Interviewer: The target is 2-amino-4-hydroxy-6-hydroxymethyldihydropteridine pyrophosphokinase from Candidatus Hydrogenedentes: MERCLVGVGSNIDPEENIAEGLLLLGRRVRIVAVSPFYVTAPIGRPEQPDYLNGVVVVEHGDGPAALRDEILRPVEAARGRERTADAYAARTLDLDVLLYGDRACPGAGMVLPDPHLWERPFLAAAALELDPDLAVPGTGRLLRGLADPDAVAACRRADAFSERIREMVER

The starting nanobody, numbered sequentially, is: EVQLVESGGGLVQTGGSLRLSCTASGSLSIFFWLGWYRQVPGTQYELVAGINDKGRTLYEDSVKGRFTISRDNAKNTLYLQMNSLKPEDTGMYYCAGYYKYTNDGSWGQGTQVTVSS

Predicted complex (target, then binder):
């Protein structure tokens, strides 16, 4: 069993879709931890609702492609995610593998560690809430040394939703 | 879809240098992030170096100061200059790119680097 970091996002009914998505996910894998969630604006589509984004830690043992294809994608589909050609389309639920144990690049169209982890301040902020000393596999570096500390500090946390989600997952 | 093809590997003595090239079949501008990975067969891949679309670079600690990643957008080519090579740098080197607008990426087929004592 490996500890895996999974990005979680939504901008269509995000509180409901994240909560229900995490319940479905928890039926398939053990959720070890859930981060606070952050409010972010949609890229290129200001008319769309804001996103809620966070991360979860899960246990899984069958490799990152199996986690994505056999666990995460079915949970996304159960929440009505439709994949379209529009990369900026609003999303009911996004679940993405950011880290899989200490792996650095397993194939199957994935890039691990996922560079969004340090390139998007809200993902870094969420992950650092769970482990301020998080190592980024294959780099010899800590996430706090890769992410922009000013951008991380500027992220807007959704405190009430975050507390509800934490209580739900910890029960 | 953009193909990535690595070249420039080979056999080199300890202390030597090599420059790896990764030539894309299209524009590098479609990637928000490009990187070099390496693997000794039967082991995990290591992320050696990366560069984002703003030019920010990342290096694995054991290669920092010895390796330099760069890109030439006019030639659609990513480079890895490897100096002061050590036997521990031996492995298959892969170029990988993460697309700006999808949640997937491309990989090359690899080029072998062998550093002899």
């Amino acid at each position: 069993m490996e500890r895996c970091l999974v990005g979680v996002g939504s901008n269509i009914d995000p509180e409901e879709n994240i909560a229900e998505g995490l319940l479905l996910l928890g039926r398939r894998v053990r959720i070890v931890a859930v981060s606070p969630f952050y409010v972010t604006a949609p890229i290129g589509r200001p008319e769309q609702p804001d996103y809620l984004n966070g991360v979860v830690v899960v246990e899984h043992g069958d490799g990152p492609a199996a986690l994505r294809d056999e666990i995460l994608r079915p949970v996304e589909a159960a929440r009505g995610r439709e994949r379209t050609a529009d990369a900026y389309a609003a999303r009911t639920l996004d679940l993405d593998v950011l880290l899989y144990g200490d792996r650095a690049c397993p194939g199957a169209g994935m890039v691990l560690p996922d560079p969004h982890l340090w390139e998007r301040p809200f993902l870094a902020a969420a992950a650092l809430e769970l482990d301020p000393d998080l190592a980024v596999p294959g780099t010899g570096r800590l996430l706090r040394g890769l992410a922009d500390p000013d951008a991380v500090a500027a992220c807007r946390r959704a405190d009430a939703f975050s507390e509800r989600i934490r209580e739900m997952v910890e029960r | 879809e953009v193909q990535l093809v690595e070249s420039g590997g080979g056999l080199v003595q300890t202390g030597g240098s090599l420059r790896l090239s990764c030539t894309a079949s299209g524009s590098l501008s479609i990637f928000f992030w490009l990187g070099w990975y390496r693997q000794v067969p039967g082991t995990q891949y290591e992320l050696v170096a990366g560069i984002n679309d703003k030019g920010r670079t990342l290096y694995e600690d054991s290669v920092k100061g010895r390796f330099t990643i760069s890109r030439d957008n006019a030639k659609n080519t990513l480079y890895l200059q490897m100096n002061s090579l050590k036997p521990e740098d031996t492995g298959m080197y892969y170029c990988a790119g993460y697309y700006k607008y999808t949640n997937d990426g491309s990989w090359g087929q690899g080029t072998q680097v062998t550093v002899s004592s």

Designer: Every structure and binding outcome here is computed, not measured.

Interviewer: What does Ile30→Ala/Lys54→Glu/Asn103→Arg do?

Designer: Ile30 and Lys54 have no steady target contact, while Asn103 in CDR3 grazes the target's Asp96 and Gly109. The mutant outperforms the start in silico and becomes the template, the design to build on. Arg103 forms salt bridges with target Glu76, Asp94 and Asp96, despite nearby Arg73. That acidic patch plausibly explains the gain, though no mutation is isolated.

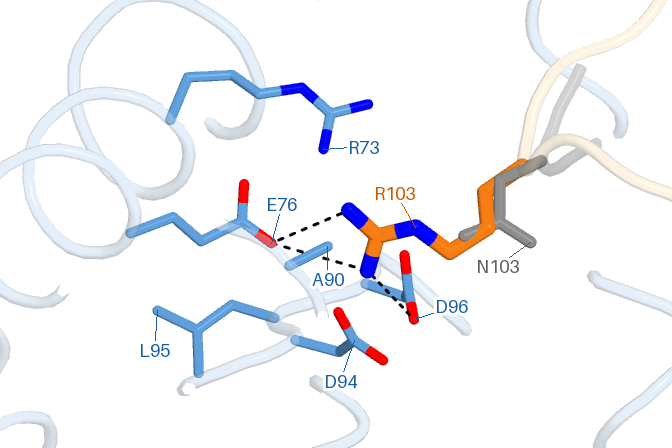
Asn103→Arg near target Glu76, Asp94 and Asp96, with the old side chain gray, the new one orange and target residues blue. Here and below, any dashes link polar atoms that lie close in one sampled model; some don't hold up in repeat predictions, and the text doesn't count them.

Interviewer: And Asp104→Tyr/Gly105→Lys, also in CDR3?

Designer: Asp104 rests against target Gly109, and Gly105 hydrogen-bonds to it backbone to backbone. This pair underperforms badly in silico. Lys105 lies along target Gly109, Met110 and Val111, but Tyr104 finds no stable partner, and the binder's Leu47 and Tyr59 lose hydrogen bonds. The extra bulk may shift the nanobody.

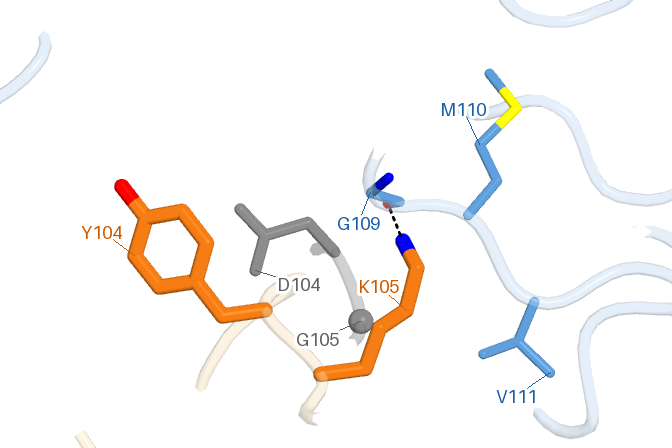
Asp104→Tyr/Gly105→Lys beside target Gly109, Met110 and Val111.

Interviewer: What about Asn52→Ser/Tyr98→Val?

Designer: Asn52 in CDR2 hydrogen-bonds to target Glu119. Tyr98 in CDR3 covers Val111, Asp114, Pro115 and His116, hydrogen-bonding to Asp114. The pair outperforms in silico and becomes the template. Ser52 only brushes Glu119, and Val98 keeps Val111 and Pro115. Although Arg103 loses Glu76 and Asp94, the binder's Phe32, Tyr37 and Tyr101 gain contacts, so smaller side chains may let the surfaces settle together.

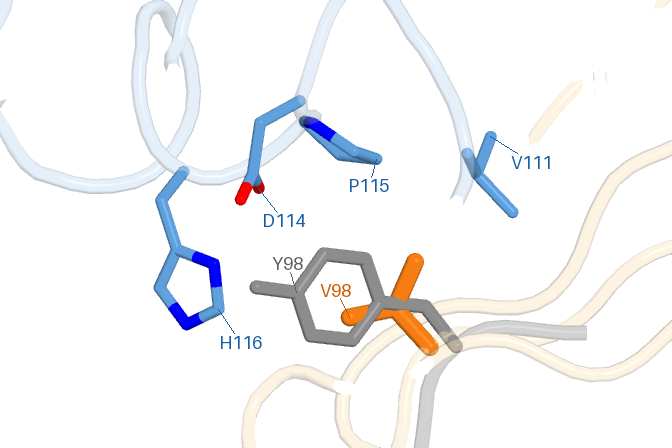
Tyr98→Val beside target Val111, Asp114, Pro115 and His116.

Interviewer: Next comes Arg56→Trp/Tyr59→Glu, in CDR2.

Designer: Arg56 forms a salt bridge with target Glu119 and hydrogen-bonds to the Leu146 backbone, while Tyr59's backbone bonds to Arg141. In silico, the mutant underperforms by a wide margin. Trp56 has no steady contact and Glu59 hardly reaches Arg141. Losing the arginine's charge pairing is a likely cause.

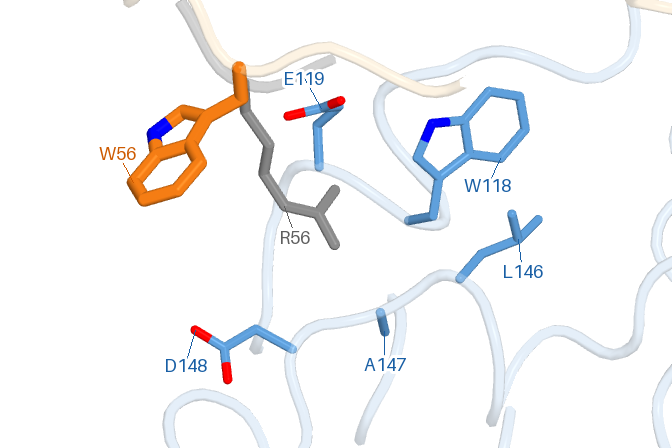
Arg56→Trp near target Glu119 and Leu146.

Interviewer: How does Tyr59→Arg/Tyr101→Phe fare?

Designer: Tyr59 has that backbone bond, and Tyr101 in CDR3 touches target Ala87 and Tyr88, hydrogen-bonding to the latter. The result is level in silico, so the template stays. Arg59 keeps the bond to Arg141, and Phe101 still meets Tyr88. Neither tyrosine hydroxyl seems essential.

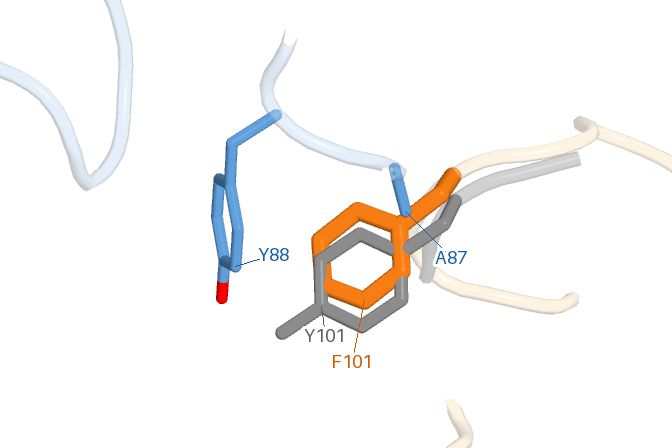
Tyr101→Phe beside target Ala87 and Tyr88.

Interviewer: And Ser52→Asn/Val98→Asp/Thr102→Gly?

Designer: Ser52 brushes target Glu119, Val98 sits on Val111 and Pro115, and Thr102 has no regular partner. This round underperforms in silico. Asn52 regains its hydrogen bond and Gly102 grazes Arg91. Asp98 bonds to His116 but gives up Val111 and approaches Asp114, where like charges may repel.

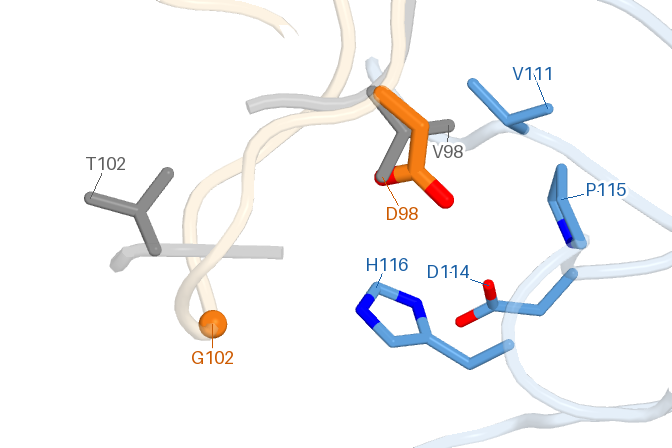
Val98→Asp/Thr102→Gly, with target Val111, Asp114, Pro115 and His116.

Interviewer: What happens with Arg103→Ser/Gly105→Ser?

Designer: Arg103 lies against target Asp96 and His116, with a salt bridge to Asp96, and Gly105 bonds to Gly109. The double serine underperforms the template in silico. Ser103 hydrogen-bonds to Asp96, and Ser105 adds bonds to the Gly109 and Met110 backbone. These apparently cannot offset the lost salt bridge and the binder's Leu47 leaving Gly138 and Thr139.

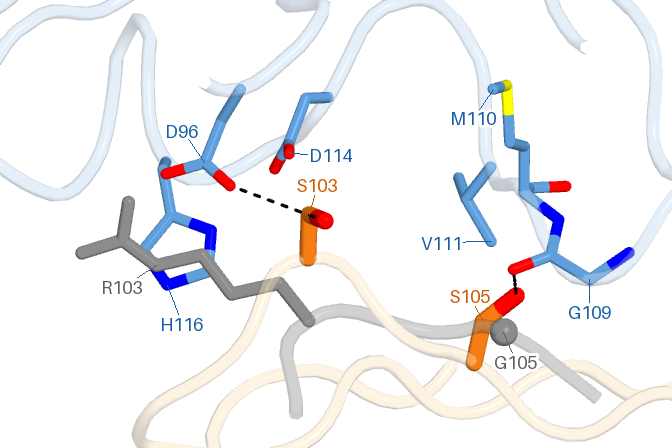
Arg103→Ser/Gly105→Ser near target Asp96, Gly109, Met110 and His116.

Interviewer: Then there is Trp33→Tyr/Tyr101→Lys.

Designer: Trp33 in CDR1 rests on target Pro115, Trp118 and Glu119, and Tyr101 on Ala87 and Tyr88. The combination outperforms in silico and is the new template. Tyr33 keeps the same partners, while Lys101 retains only Ala87. The contacts do not explain the gain.

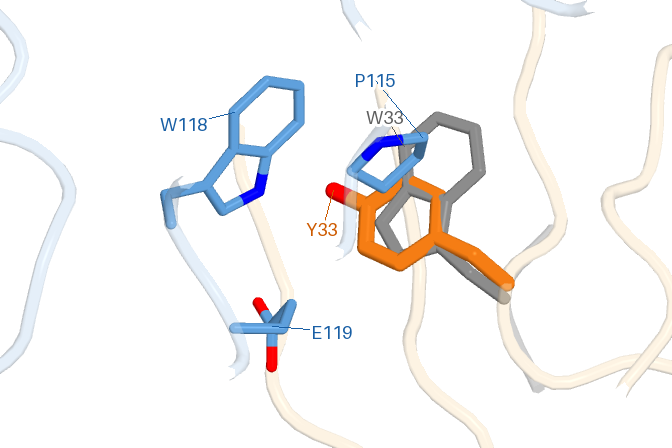
Trp33→Tyr against target Pro115, Trp118 and Glu119.

Interviewer: What of Tyr33→Trp/Val98→Asp/Lys100→Arg?

Designer: Tyr33 and Val98 share target Pro115, and Lys100 in CDR3 skims Ala87 and Tyr88. In silico, this underperforms. Arg100 remains peripheral, and Trp33 loses Glu119. Asp98 keeps Val111 and Pro115 and bonds to His116, but again sits near Asp114, a plausible penalty.

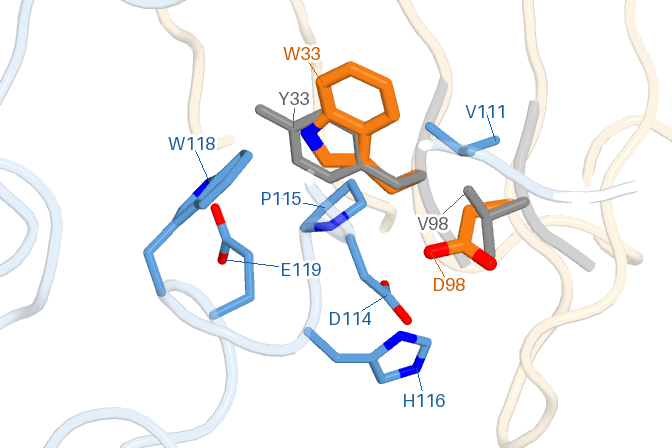
Val98→Asp/Tyr33→Trp near target Asp114, Pro115, His116 and Trp118.

Interviewer: And Tyr33→Trp/Lys101→Ser?

Designer: Tyr33 contacts target Pro115, Trp118 and Glu119, and Lys101 contacts Ala87. The mutant roughly matches the template in silico and is not adopted. Both replacements keep those partners, suggesting that either ring serves at 33 and that 101 needs no positive charge.

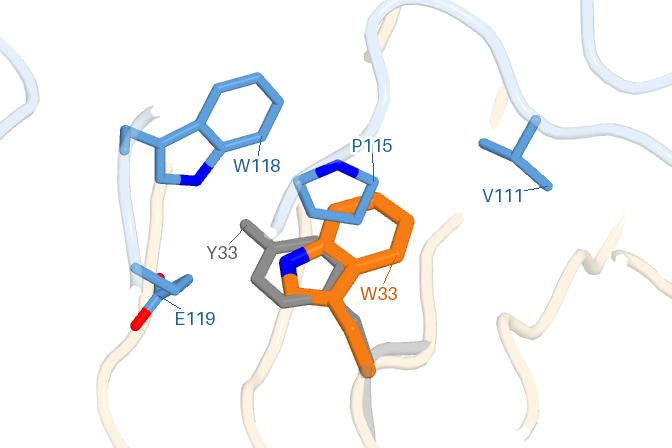
Tyr33→Trp against target Pro115, Trp118 and Glu119.

Interviewer: How about Gly97→Val/Arg103→Lys/Gly105→Leu?

Designer: Gly97 in CDR3 grazes target Val111, Arg103 pairs with Asp96, and Gly105 bonds to Gly109. The trio underperforms in silico. Lys103 preserves the salt bridge, while Val97 has no lasting contact. Leu105 meets Pro106, Met110 and Val111 but loses the backbone bond, and the binder's Asp104 loses its salt bridge to Arg68. Replacing the glycines may distort the loop.

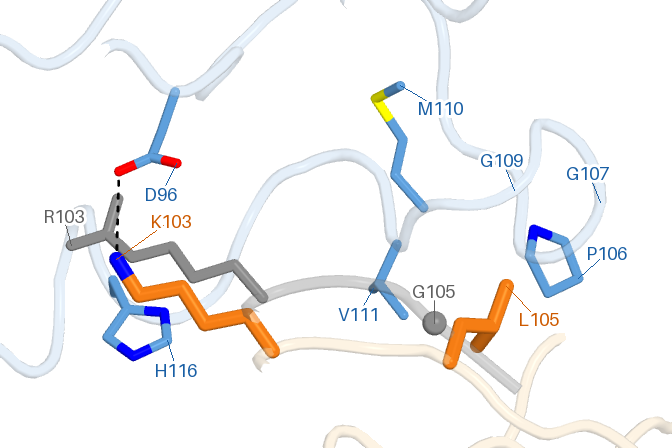
Arg103→Lys/Gly105→Leu near target Asp96, Pro106, Met110 and Val111.

Interviewer: What does Ser52→Tyr/Val98→Leu give?

Designer: Ser52 sits lightly by target Glu119, and Val98 on Val111 and Pro115. The pair underperforms sharply in silico. Tyr52 hydrogen-bonds to Trp118 and Glu119, and Leu98 adds His116, but the binder's Phe32 loses Pro115 and Tyr33 loses Trp118 and Glu119. The larger side chains probably crowd out those rings.

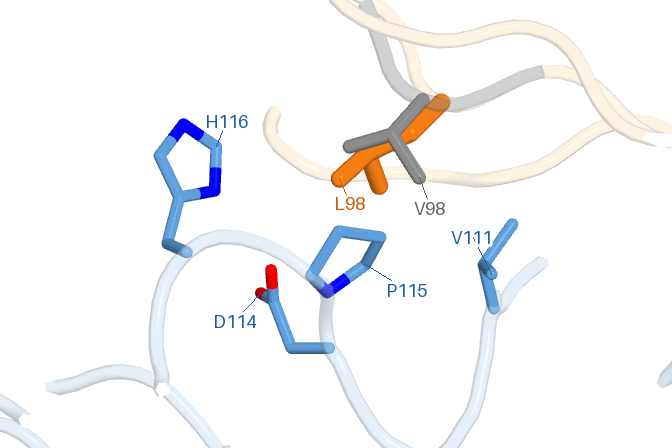
Val98→Leu beside target Val111, Pro115 and His116.

Interviewer: And Phe32→Pro/Ala96→Gly/Asp104→Asn?

Designer: Phe32 in CDR1 spans target Pro115, His116, Glu119 and Arg120. The binder's Ala96 skims Pro106 and Val111, and Asp104 forms salt bridges with Arg68 and Arg73. Here the design heavily underperforms in silico. Pro32 merely grazes His116, Gly96 has no steady contact, and Asn104 keeps just a hydrogen bond to Arg73. Losing the ring and losing the charge could both matter.

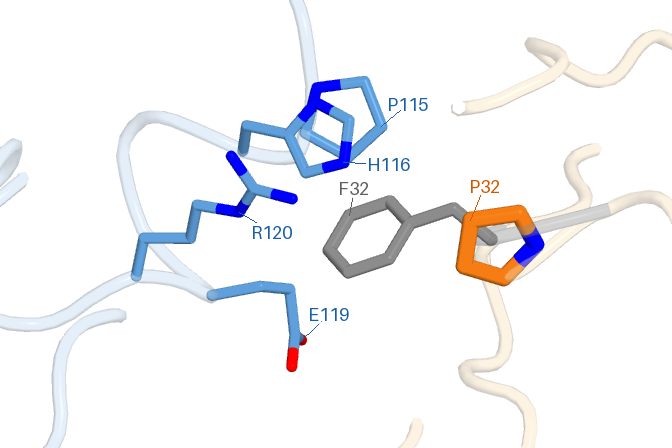
Phe32→Pro near target Pro115, His116, Glu119 and Arg120.

Interviewer: What about Arg56→Tyr/Gly97→Ile/Lys101→Ile?

Designer: Arg56 holds target Glu119 and Leu146, Gly97 grazes Val111, and Lys101 touches Ala87. This set underperforms severely in silico. Ile101 adds Ala85 and Ile97 remains marginal, but Tyr56 scarcely meets Glu119 and the binder's Tyr33 loses Trp118. Again, a ring seems a poor substitute for Arg56.

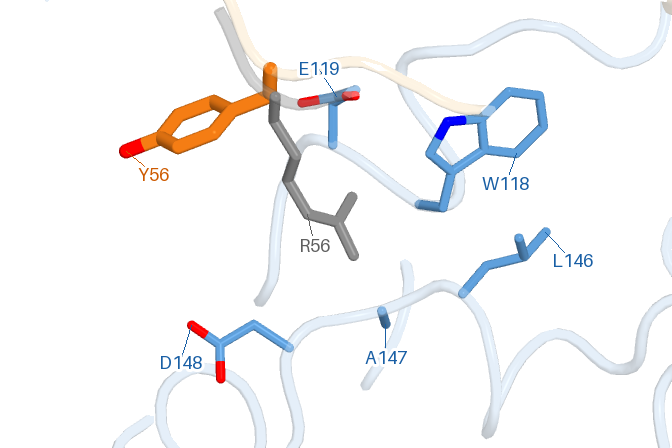
Arg56→Tyr near target Trp118, Glu119 and Leu146.

Interviewer: How does Tyr33→Lys/Asp104→Gly do?

Designer: Tyr33 lies on target Pro115, Trp118 and Glu119, and Asp104 pairs with Arg68 and Arg73. In silico it underperforms drastically. No reliable bound arrangement emerges, so new contacts cannot be described. Removing aromatic packing and salt bridges together may be too much.

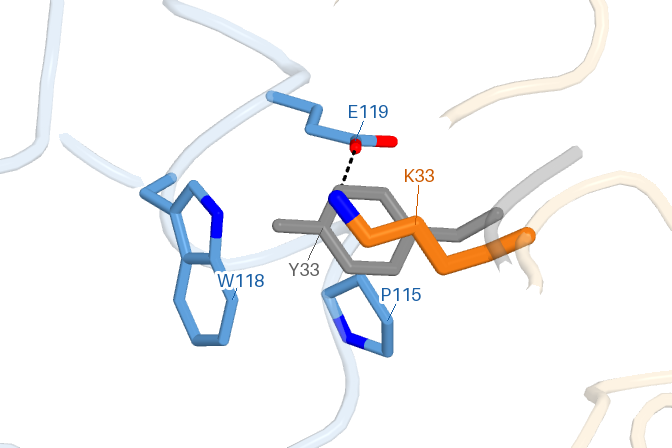
Tyr33→Lys, with target Pro115, Trp118 and Glu119.

Interviewer: And Tyr33→Trp/Val98→Arg/Lys101→Tyr?

Designer: Tyr33 rests by target Trp118, Val98 on Val111 and Pro115, and Lys101 on Ala87. The mutant underperforms in silico. Trp33 keeps the same contacts, Tyr101 reaches Tyr88, and Arg98 adds a salt bridge to Asp114 and a hydrogen bond to His116. However, the binder's Arg103 loses His116. Crowding is possible, but this round also reverses the earlier favorable pair at 33 and 101.

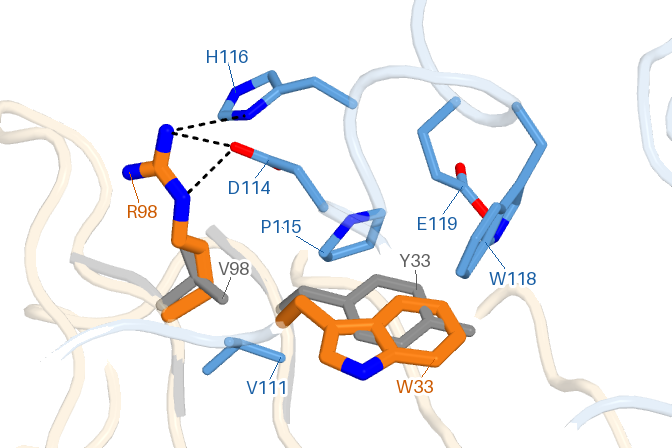
Val98→Arg/Tyr33→Trp near target Asp114, Pro115, His116 and Trp118.

Interviewer: Which design is best overall?

Designer: The template carrying Ile30→Ala/Trp33→Tyr/Asn52→Ser/Lys54→Glu/Tyr98→Val/Tyr101→Lys/Asn103→Arg. It far outperforms the start in silico, with a confidently predicted interface.

Its sequence is: EVQLVESGGGLVQTGGSLRLSCTASGSLSAFFYLGWYRQVPGTQYELVAGISDEGRTLYEDSVKGRFTISRDNAKNTLYLQMNSLKPEDTGMYYCAGVYKKTRDGSWGQGTQVTVSS

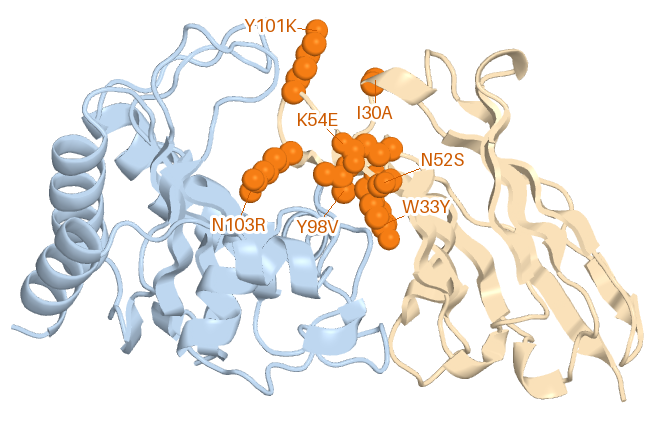
The final complex, with the target pale blue, the binder pale orange and side chains that differ from the start as orange spheres.

Interviewer: So what does this target want from a binder?

Designer: The predictions favor aromatic rings at binder positions 32 and 33, over the target's Pro115 to Arg120 stretch, with compact Ser52 and Val98 nearby. They favor complementary charges: Arg56 for target Glu119, Arg103 for Asp96, and Asp104 for Arg68 and Arg73. Glycine at 105 suits the backbone contact with Gly109, while position 101 is tolerant. Framework residues Tyr37, Tyr45, Leu47 and Trp107 supply further packing, though they are never varied.

Since the mutations come in groups, individual roles remain inferences. On that basis, the predictions argue against rings at 56, charge at 98, bulk at 52, 97 or 105, and new contacts that displace existing ones.